# Nanobody changes against a P-II family nitrogen regulator

The target was a P-II family nitrogen regulator from Cytophagaceae.

Target sequence: MKRVEAIIRKTKFTEMQAALHEAGIDFMSYWEVRGVGKAVEERSYRGIVYDTSIIERIMVTFYCQDQFLDPAIKAILSSAKTGEIGDGKIFVSDVERAIKIRNGEEGTDALN

Starting nanobody, numbered sequentially rather than by an antibody scheme: EVQLVESGGGLVQAGGSLRLSCVASGIDVSKSYMAWYRQPPGNERDWVATIGKKRRLYADSVKGRFTVSRDNAKNTLYLQMNSLEPEDTATYYCWDKKSQIWGQGTLVTVSS

Structure prediction before any mutation:
Amino acid sequence: MKRVEAIIRKTKFTEMQAALHEAGIDFMSYWEVRGVGKAVEERSYRGIVYDTSIIERIMVTFYCQDQFLDPAIKAILSSAKTGEIGDGKIFVSDVERAIKIRNGEEGTDALN
Amino acid sequence: EVQLVESGGGLVQAGGSLRLSCVASGIDVSKSYMAWYRQPPGNERDWVATIGKKRRLYADSVKGRFTVSRDNAKNTLYLQMNSLEPEDTATYYCWDKKSQIWGQGTLVTVSS
Repeated sequence: MKRVEAIIRKTKFTEMQAALHEAGIDFMSYWEVRGVGKAVEERSYRGIVYDTSIIERIMVTFYCQDQFLDPAIKAILSSAKTGEIGDGKIFVSDVERAIKIRNGEEGTDALN
Repeated sequence: EVQLVESGGGLVQAGGSLRLSCVASGIDVSKSYMAWYRQPPGNERDWVATIGKKRRLYADSVKGRFTVSRDNAKNTLYLQMNSLEPEDTATYYCWDKKSQIWGQGTLVTVSS
């Protein structure tokens, strides 16, 4: 079982959600995030150089069985990519346990 | 009740082509998320291609050479495999998301 986190451009969320649904991912959580990245341009104000590269993005998180991972990654890449710097990143981690709160079902049964 | 039966595997020389079929019963192929996976000898099962309602997704290793499709009248999923390479040697499985059912597989052997 895997946890997938994707940091993506806000303008790509709807397309990525649709692509993930067709890749077998029906459930996800998302929220707005701000990140500090490389400076796009150095700026000065009253002789002080400032880093203005605060980046707004959407974090999307979902969990899937191992056989869904590769199609899910392909769905994200095909829908959220622009080819420009700042397209974001995908992080994948192992999940030791998944437990459905309603009835205590564990493992893959907890993912629905 | 749900059954998936793969066929069309066999021995083929490198550069050749095969078309695999997955005949489904108990599900409607036209409305299903379905996929092809393959298991090379002695290795784990790898994702090959996915067909959803609007999208087709391919693993990078097969993109441009393999095409997934369906024939709704025959309730059948296809995998057209062109420009076959020895590393394509595997047992190929079809899979249905809704039922979580795997077929029994069909062996493809690509000789140099």

All structures and outcomes here were predicted, not measured, and real binding may differ.

## Side chains facing the target's helices

The Y33W+Q100S mutant was predicted to underperform the starting design. The binder's Tyr33, in CDR1, had rested against the target's Glu22, and Gln100, in CDR3, had hydrogen-bonded to the target's Gln65. The mutant could not be placed reliably, so neither the bulkier ring nor the shorter serine could be singled out.

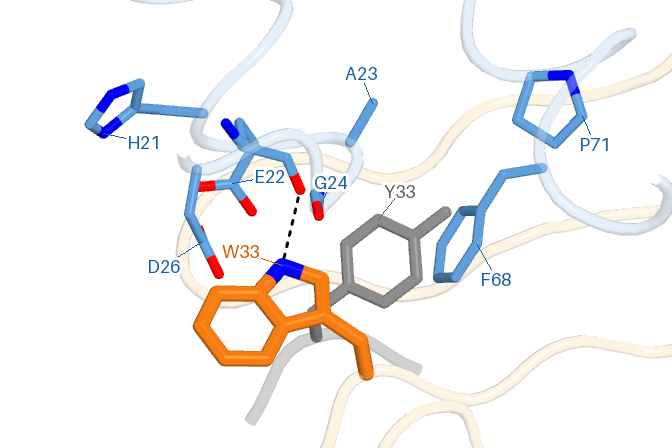
Y33W near the target's His21 and Glu22, with the old side chain gray, the new one orange and target residues blue. Only one of the repeated predictions is pictured each time, with dashes for its possible hydrogen bonds; the text follows the consensus of the predictions, so the two can differ.

Under L57G+Y58D, modelled binding was worse. In CDR2, Leu57 had lain against the target's Lys74 and Ala75, while Tyr58 only grazed Lys74. No dependable pose emerged, though losing the leucine's nonpolar surface was a plausible cost.

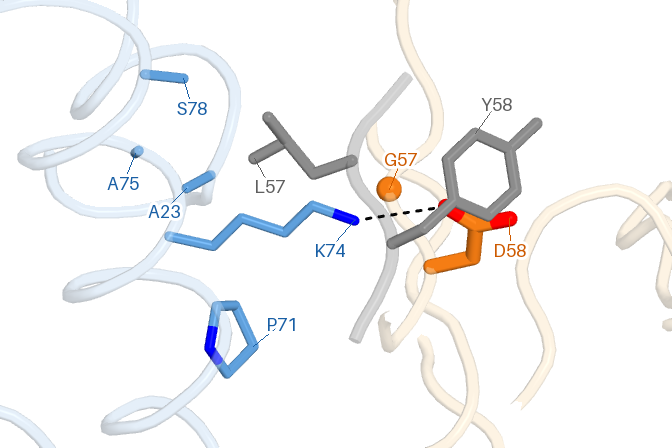
L57G+Y58D beside the target's Pro71, Lys74 and Ala75.

According to the prediction, Y33E+W95F also bound less well than the start, and its position was uncertain. Glutamate may have been repelled by the target's Glu22, and phenylalanine offered less surface than CDR3's Trp95 had presented to the target's Phe68.

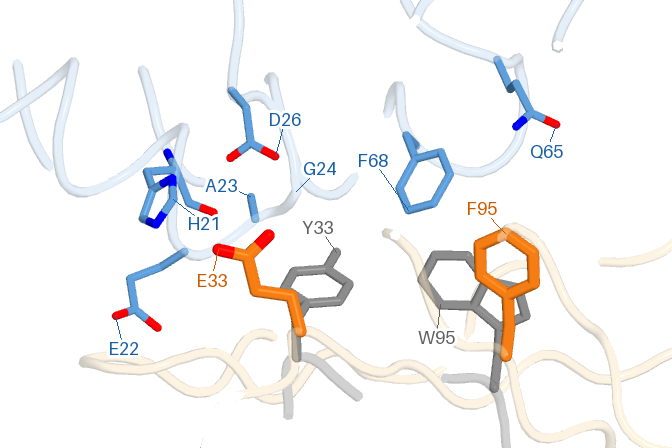
Y33E+W95F with the target's Glu22, Asp26 and Phe68.

With Y33P+K97Q, binding was expected to be poorer. Lys97, in CDR3, had touched the target's Gly24 and formed a salt bridge with its Asp26. Glutamine removed that charge, while proline removed the ring beside Glu22 and constrained the backbone. No clear pose showed which mattered.

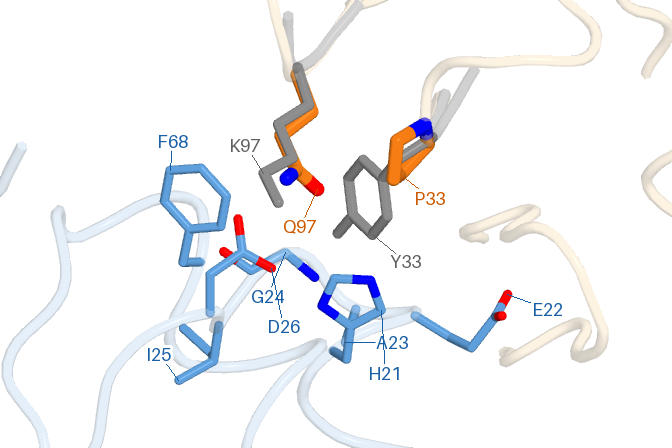
Y33P+K97Q near the target's Glu22, Gly24 and Asp26.

L57Q alone amounted to a predicted downgrade. Although the mutant's placement was unreliable, the result suggested that the target's Ala75 and the hydrocarbon stem of Lys74 suited a nonpolar partner better than an amide.

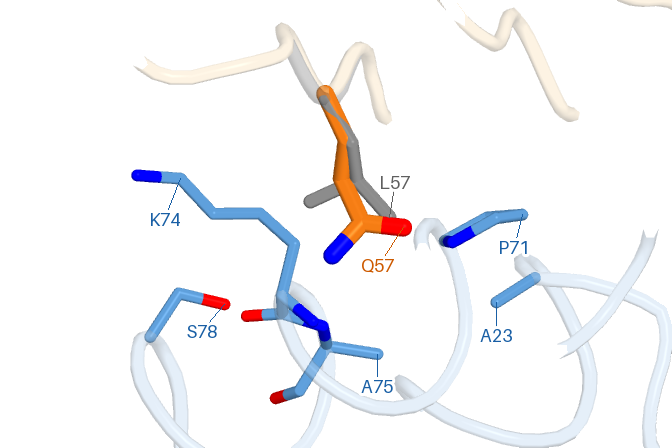
L57Q laid onto the earlier design's pose, beside the target's Lys74 and Ala75.

## The CDR2 and CDR3 contacts

Per the model, K53T+R55K probably lowered affinity. Both original CDR2 residues had hydrogen-bonded to the target's Glu22 through their backbones, and Arg55 also leaned on Glu22 and Ala19. New side chains can in principle preserve backbone bonds, but no trustworthy pose showed whether these had.

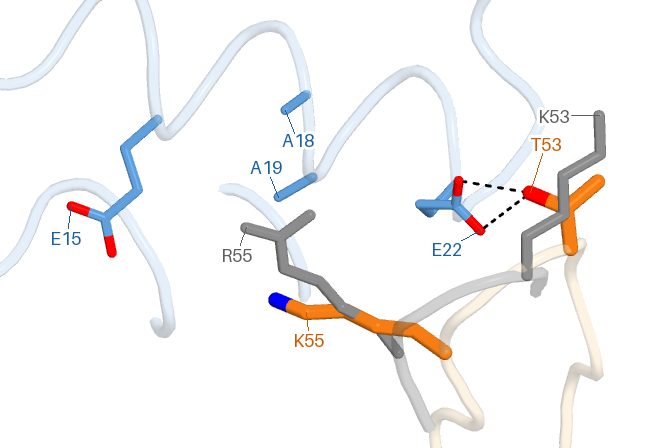
K53T+R55K near the target's Ala19 and Glu22.

The R55K+Q100K mutant likewise fell short of the start in predicted binding and had no well-defined placement. Lysine kept the charge at binder position 55 without arginine's flat tip, and at position 100 it replaced the amide that had bonded to the target's Gln65.

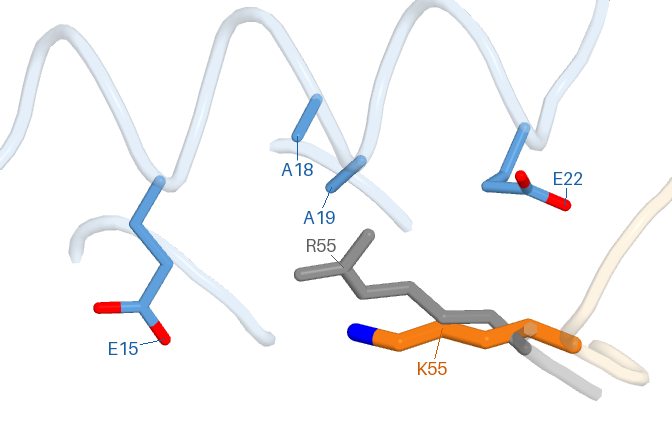
R55K beside the target's Ala18, Ala19 and Glu22.

Under Q100A, computed binding was worse, so the starting sequence remained the best design so far. The pose was uncertain, but a methyl group could not hydrogen-bond to the target's Gln65 and probably filled too little space to compensate.

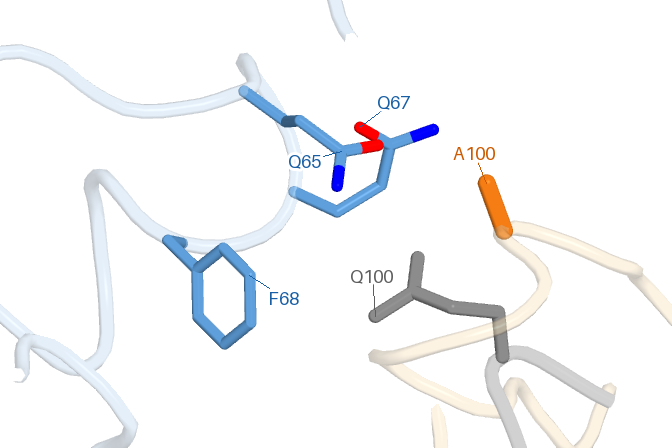
Q100A near the target's Gln65, Gln67 and Phe68.

According to the prediction, K53L+K97I bound far better than the start, and it became the best design so far. Leu53 kept the backbone bond to the target's Glu22. Ile97 gave up lysine's contacts with the target's Gly24 and Asp26 and settled against its Phe68. The binder's Trp95 also gained contact with the target's Gln67, and Gln100 hydrogen-bonded to that residue. Nonpolar contact may have been worth more here than an exposed salt bridge, although the two changes were not separated.

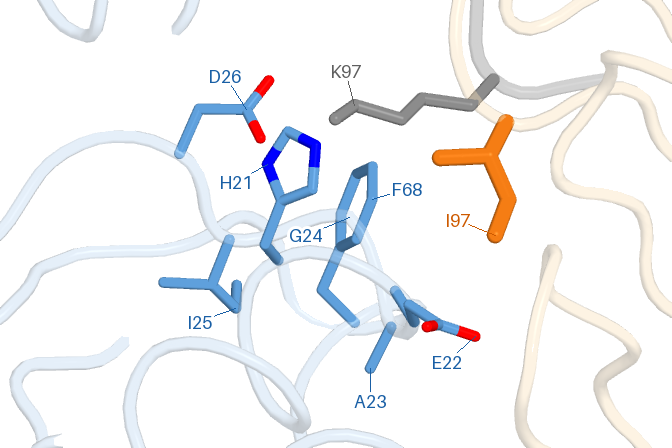
K97I among the target's Gly24, Asp26 and Phe68.

When R55L+L57I was added, binding was expected to improve, and both changes were carried forward. Leu55 retained the backbone bond to the target's Glu22 and lay against Glu22 and Ala23, whereas arginine had touched Ala19 and Glu22. Ile57 added the target's Pro71 to the existing contacts with Lys74 and Ala75. Elsewhere, the binder's Ile97 shifted from Phe68 to Ala23, and Tyr33 lost a hydrogen bond to the target's His21. Together, the branched side chains seemed to fit the nonpolar helical surface better.

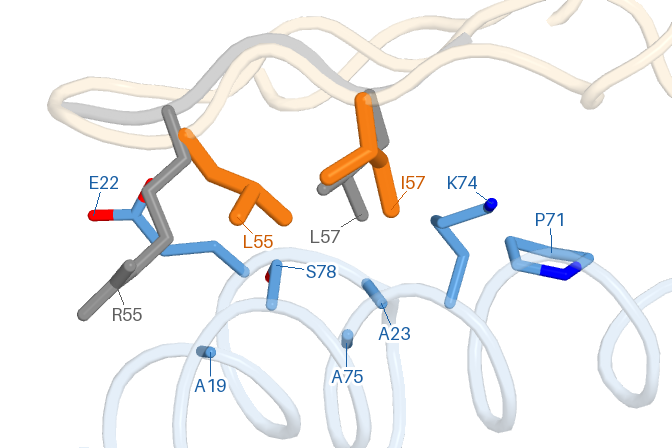
R55L+L57I with the target's Glu22, Ala23, Pro71, Lys74 and Ala75.

I97T+Q100L came out as roughly neutral for predicted binding and was not kept. Thr97 touched the target's Phe68 in place of Ala23. Leu100 lost the hydrogen bond to the target's Gln65 but stayed against Phe68, and the binder's Tyr33 regained its bond to His21. The Gln65 bond therefore appeared dispensable in this setting, perhaps because leucine, unlike alanine, still supplied bulk.

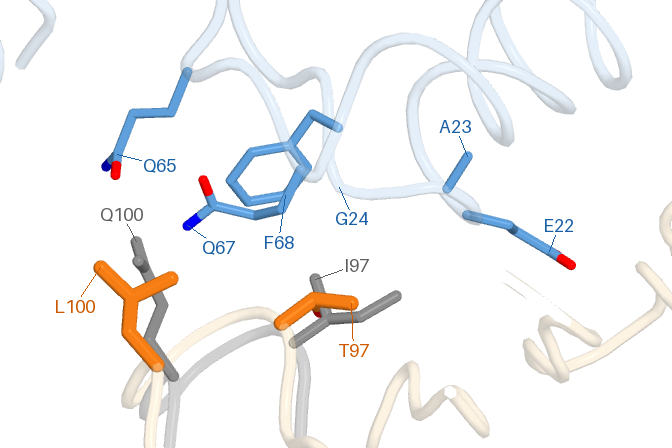
I97T+Q100L near the target's Ala23, Gln65 and Phe68.

## CDR2 beside the target's Glu22

Per the model, G52R probably reduced affinity sharply. The binder's Gly52 had only brushed the target's Glu22, and the mutant could not be positioned with confidence. Arginine might have paired with that glutamate, but there may have been no room for it.

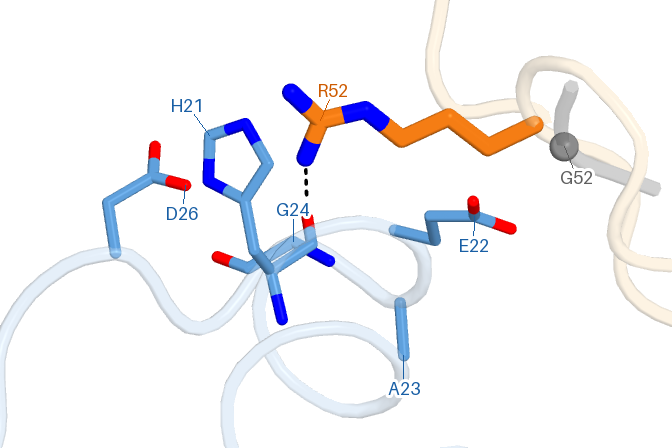
G52R beside the target's His21, Glu22 and Ala23.

The K54G+L55K mutant's predicted binding fell far below that of the best design so far. The binder's Lys54 and Leu55 had both made backbone bonds to the target's Glu22, with Leu55 also covering Ala23. No reliable pose was found. Glycine could have loosened the loop, while lysine removed a branched nonpolar contact.

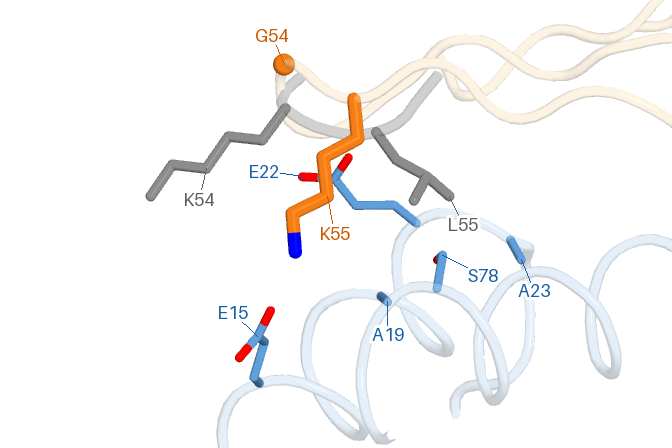
K54G+L55K laid onto the earlier design's pose, near the target's Ala19, Glu22 and Ala23.

Under G52Q, modelled binding was far worse, again without a settled pose. Since both a neutral and a charged side chain had fared badly, binder position 52 probably needed glycine's small size or backbone freedom.

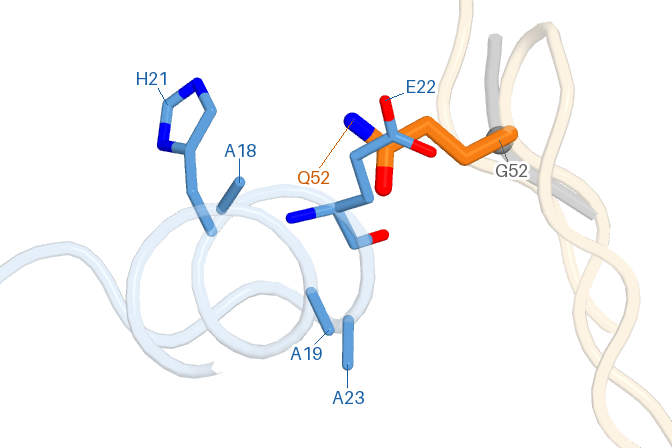
G52Q laid onto the earlier design's pose, near the target's His21 and Glu22.

According to the prediction, L55K alone bound far less well than the best design so far. Lys55 kept both the backbone bond and the contact with the target's Glu22 but lost Ala23. The binder's Ile57 also left the target's Lys74, Gln100 left Phe68, and Ile97 moved from Ala23 to Phe68. Leucine apparently helped seat the wider interface, and a positive charge near Glu22 was no substitute. This change could also have accounted for the drop with K54G+L55K.

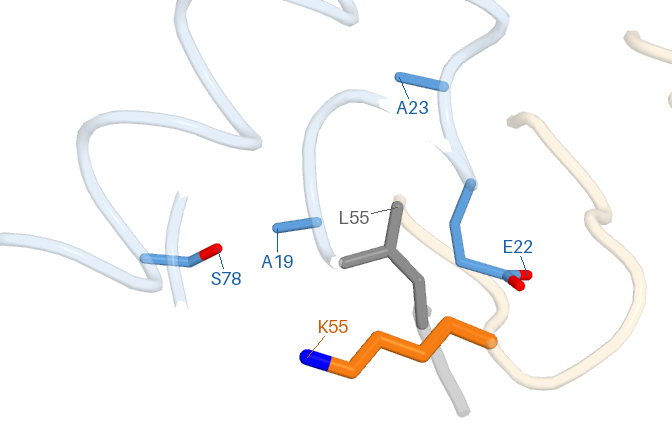
L55K beside the target's Ala19, Glu22 and Ala23.

## CDR1 and its surroundings

With Y33R, binding was expected to be better, and the change was kept. Like tyrosine, Arg33 lay against the target's His21 and Glu22, but it added a hydrogen bond to the His21 backbone and a salt bridge with Asp26. The binder's Leu55 gained the target's Ala19, while Ile97 traded Ala23 for Gly24 and Phe68. Arginine's reach and charge seemed to suit this acidic patch, giving Asp26 the partner it had lacked since K97I.

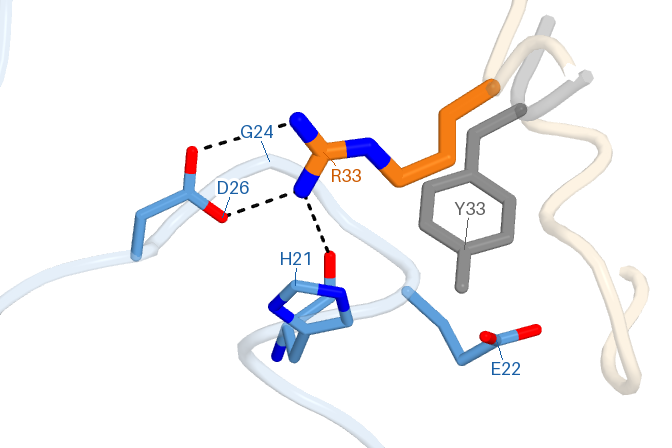
Y33R with the target's His21, Glu22, Gly24 and Asp26.

R33H+G52A represented a large predicted downgrade and gave no credible pose. Histidine, shorter and mostly uncharged, was unlikely to sustain the salt bridge to the target's Asp26. Alanine added a methyl group near the target's Glu22, at a binder position that had already resisted larger side chains. Either could have been responsible.

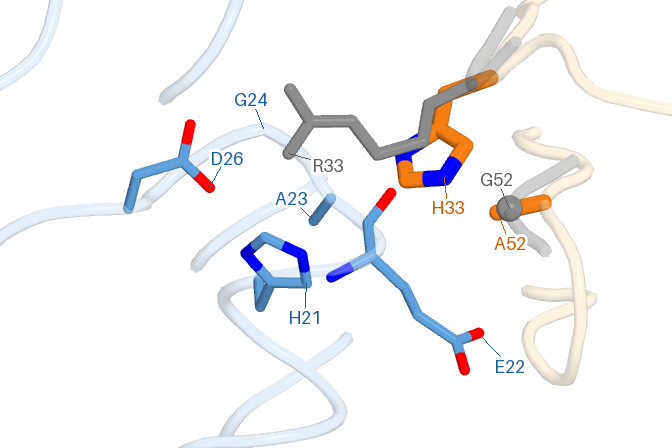
R33H+G52A near the target's His21, Glu22 and Asp26.

## What this target wants from a binder

The best design overall carried Y33R+K53L+R55L+L57I+K97I. It was predicted to bind far better than the start, with a confidently modelled interface.

Final sequence: EVQLVESGGGLVQAGGSLRLSCVASGIDVSKSRMAWYRQPPGNERDWVATIGLKLRIYADSVKGRFTVSRDNAKNTLYLQMNSLEPEDTATYYCWDIKSQIWGQGTLVTVSS

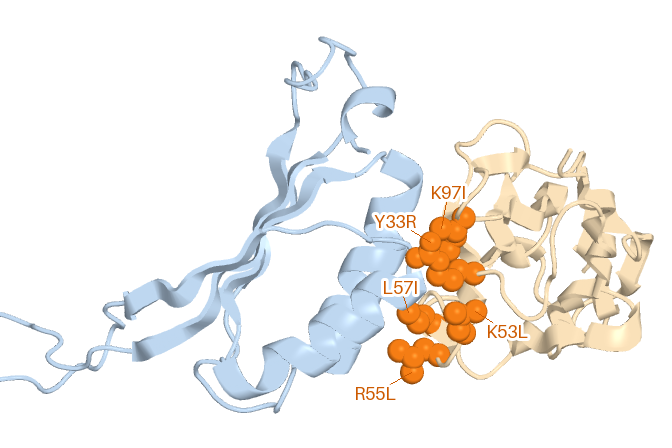
The final complex, with the target pale blue, the binder pale orange and the side chains that differ from the start as orange spheres.

The predictions favored a long, positive side chain at binder position 33 to reach the target's Asp26, and a CDR2 backbone that bonded to Glu22 from positions 53 to 55. They favored branched nonpolar residues at 55, against the target's Ala19 and Glu22, and at 57, against Lys74 and Ala75. Ile97, against the target's Gly24 and Phe68, was favored jointly with Leu53. Position 100 seemed to need some bulk, with glutamine offering hydrogen bonds to the target's Gln65 and Gln67.

The binder's Trp95 supported the interface at the target's Gln67 and Phe68. In the framework, Tyr37 met the target's Gln67, Trp47 covered Asp70, Pro71 and Lys74, and Asp60 paired with Lys74, although these framework residues were never varied.

The predictions argued against replacing the binder's Gly52, and against lysine at 55, glutamine at 57 and alanine at 100. Tryptophan, glutamate, proline and histidine at 33 were also disfavored, though only alongside other changes.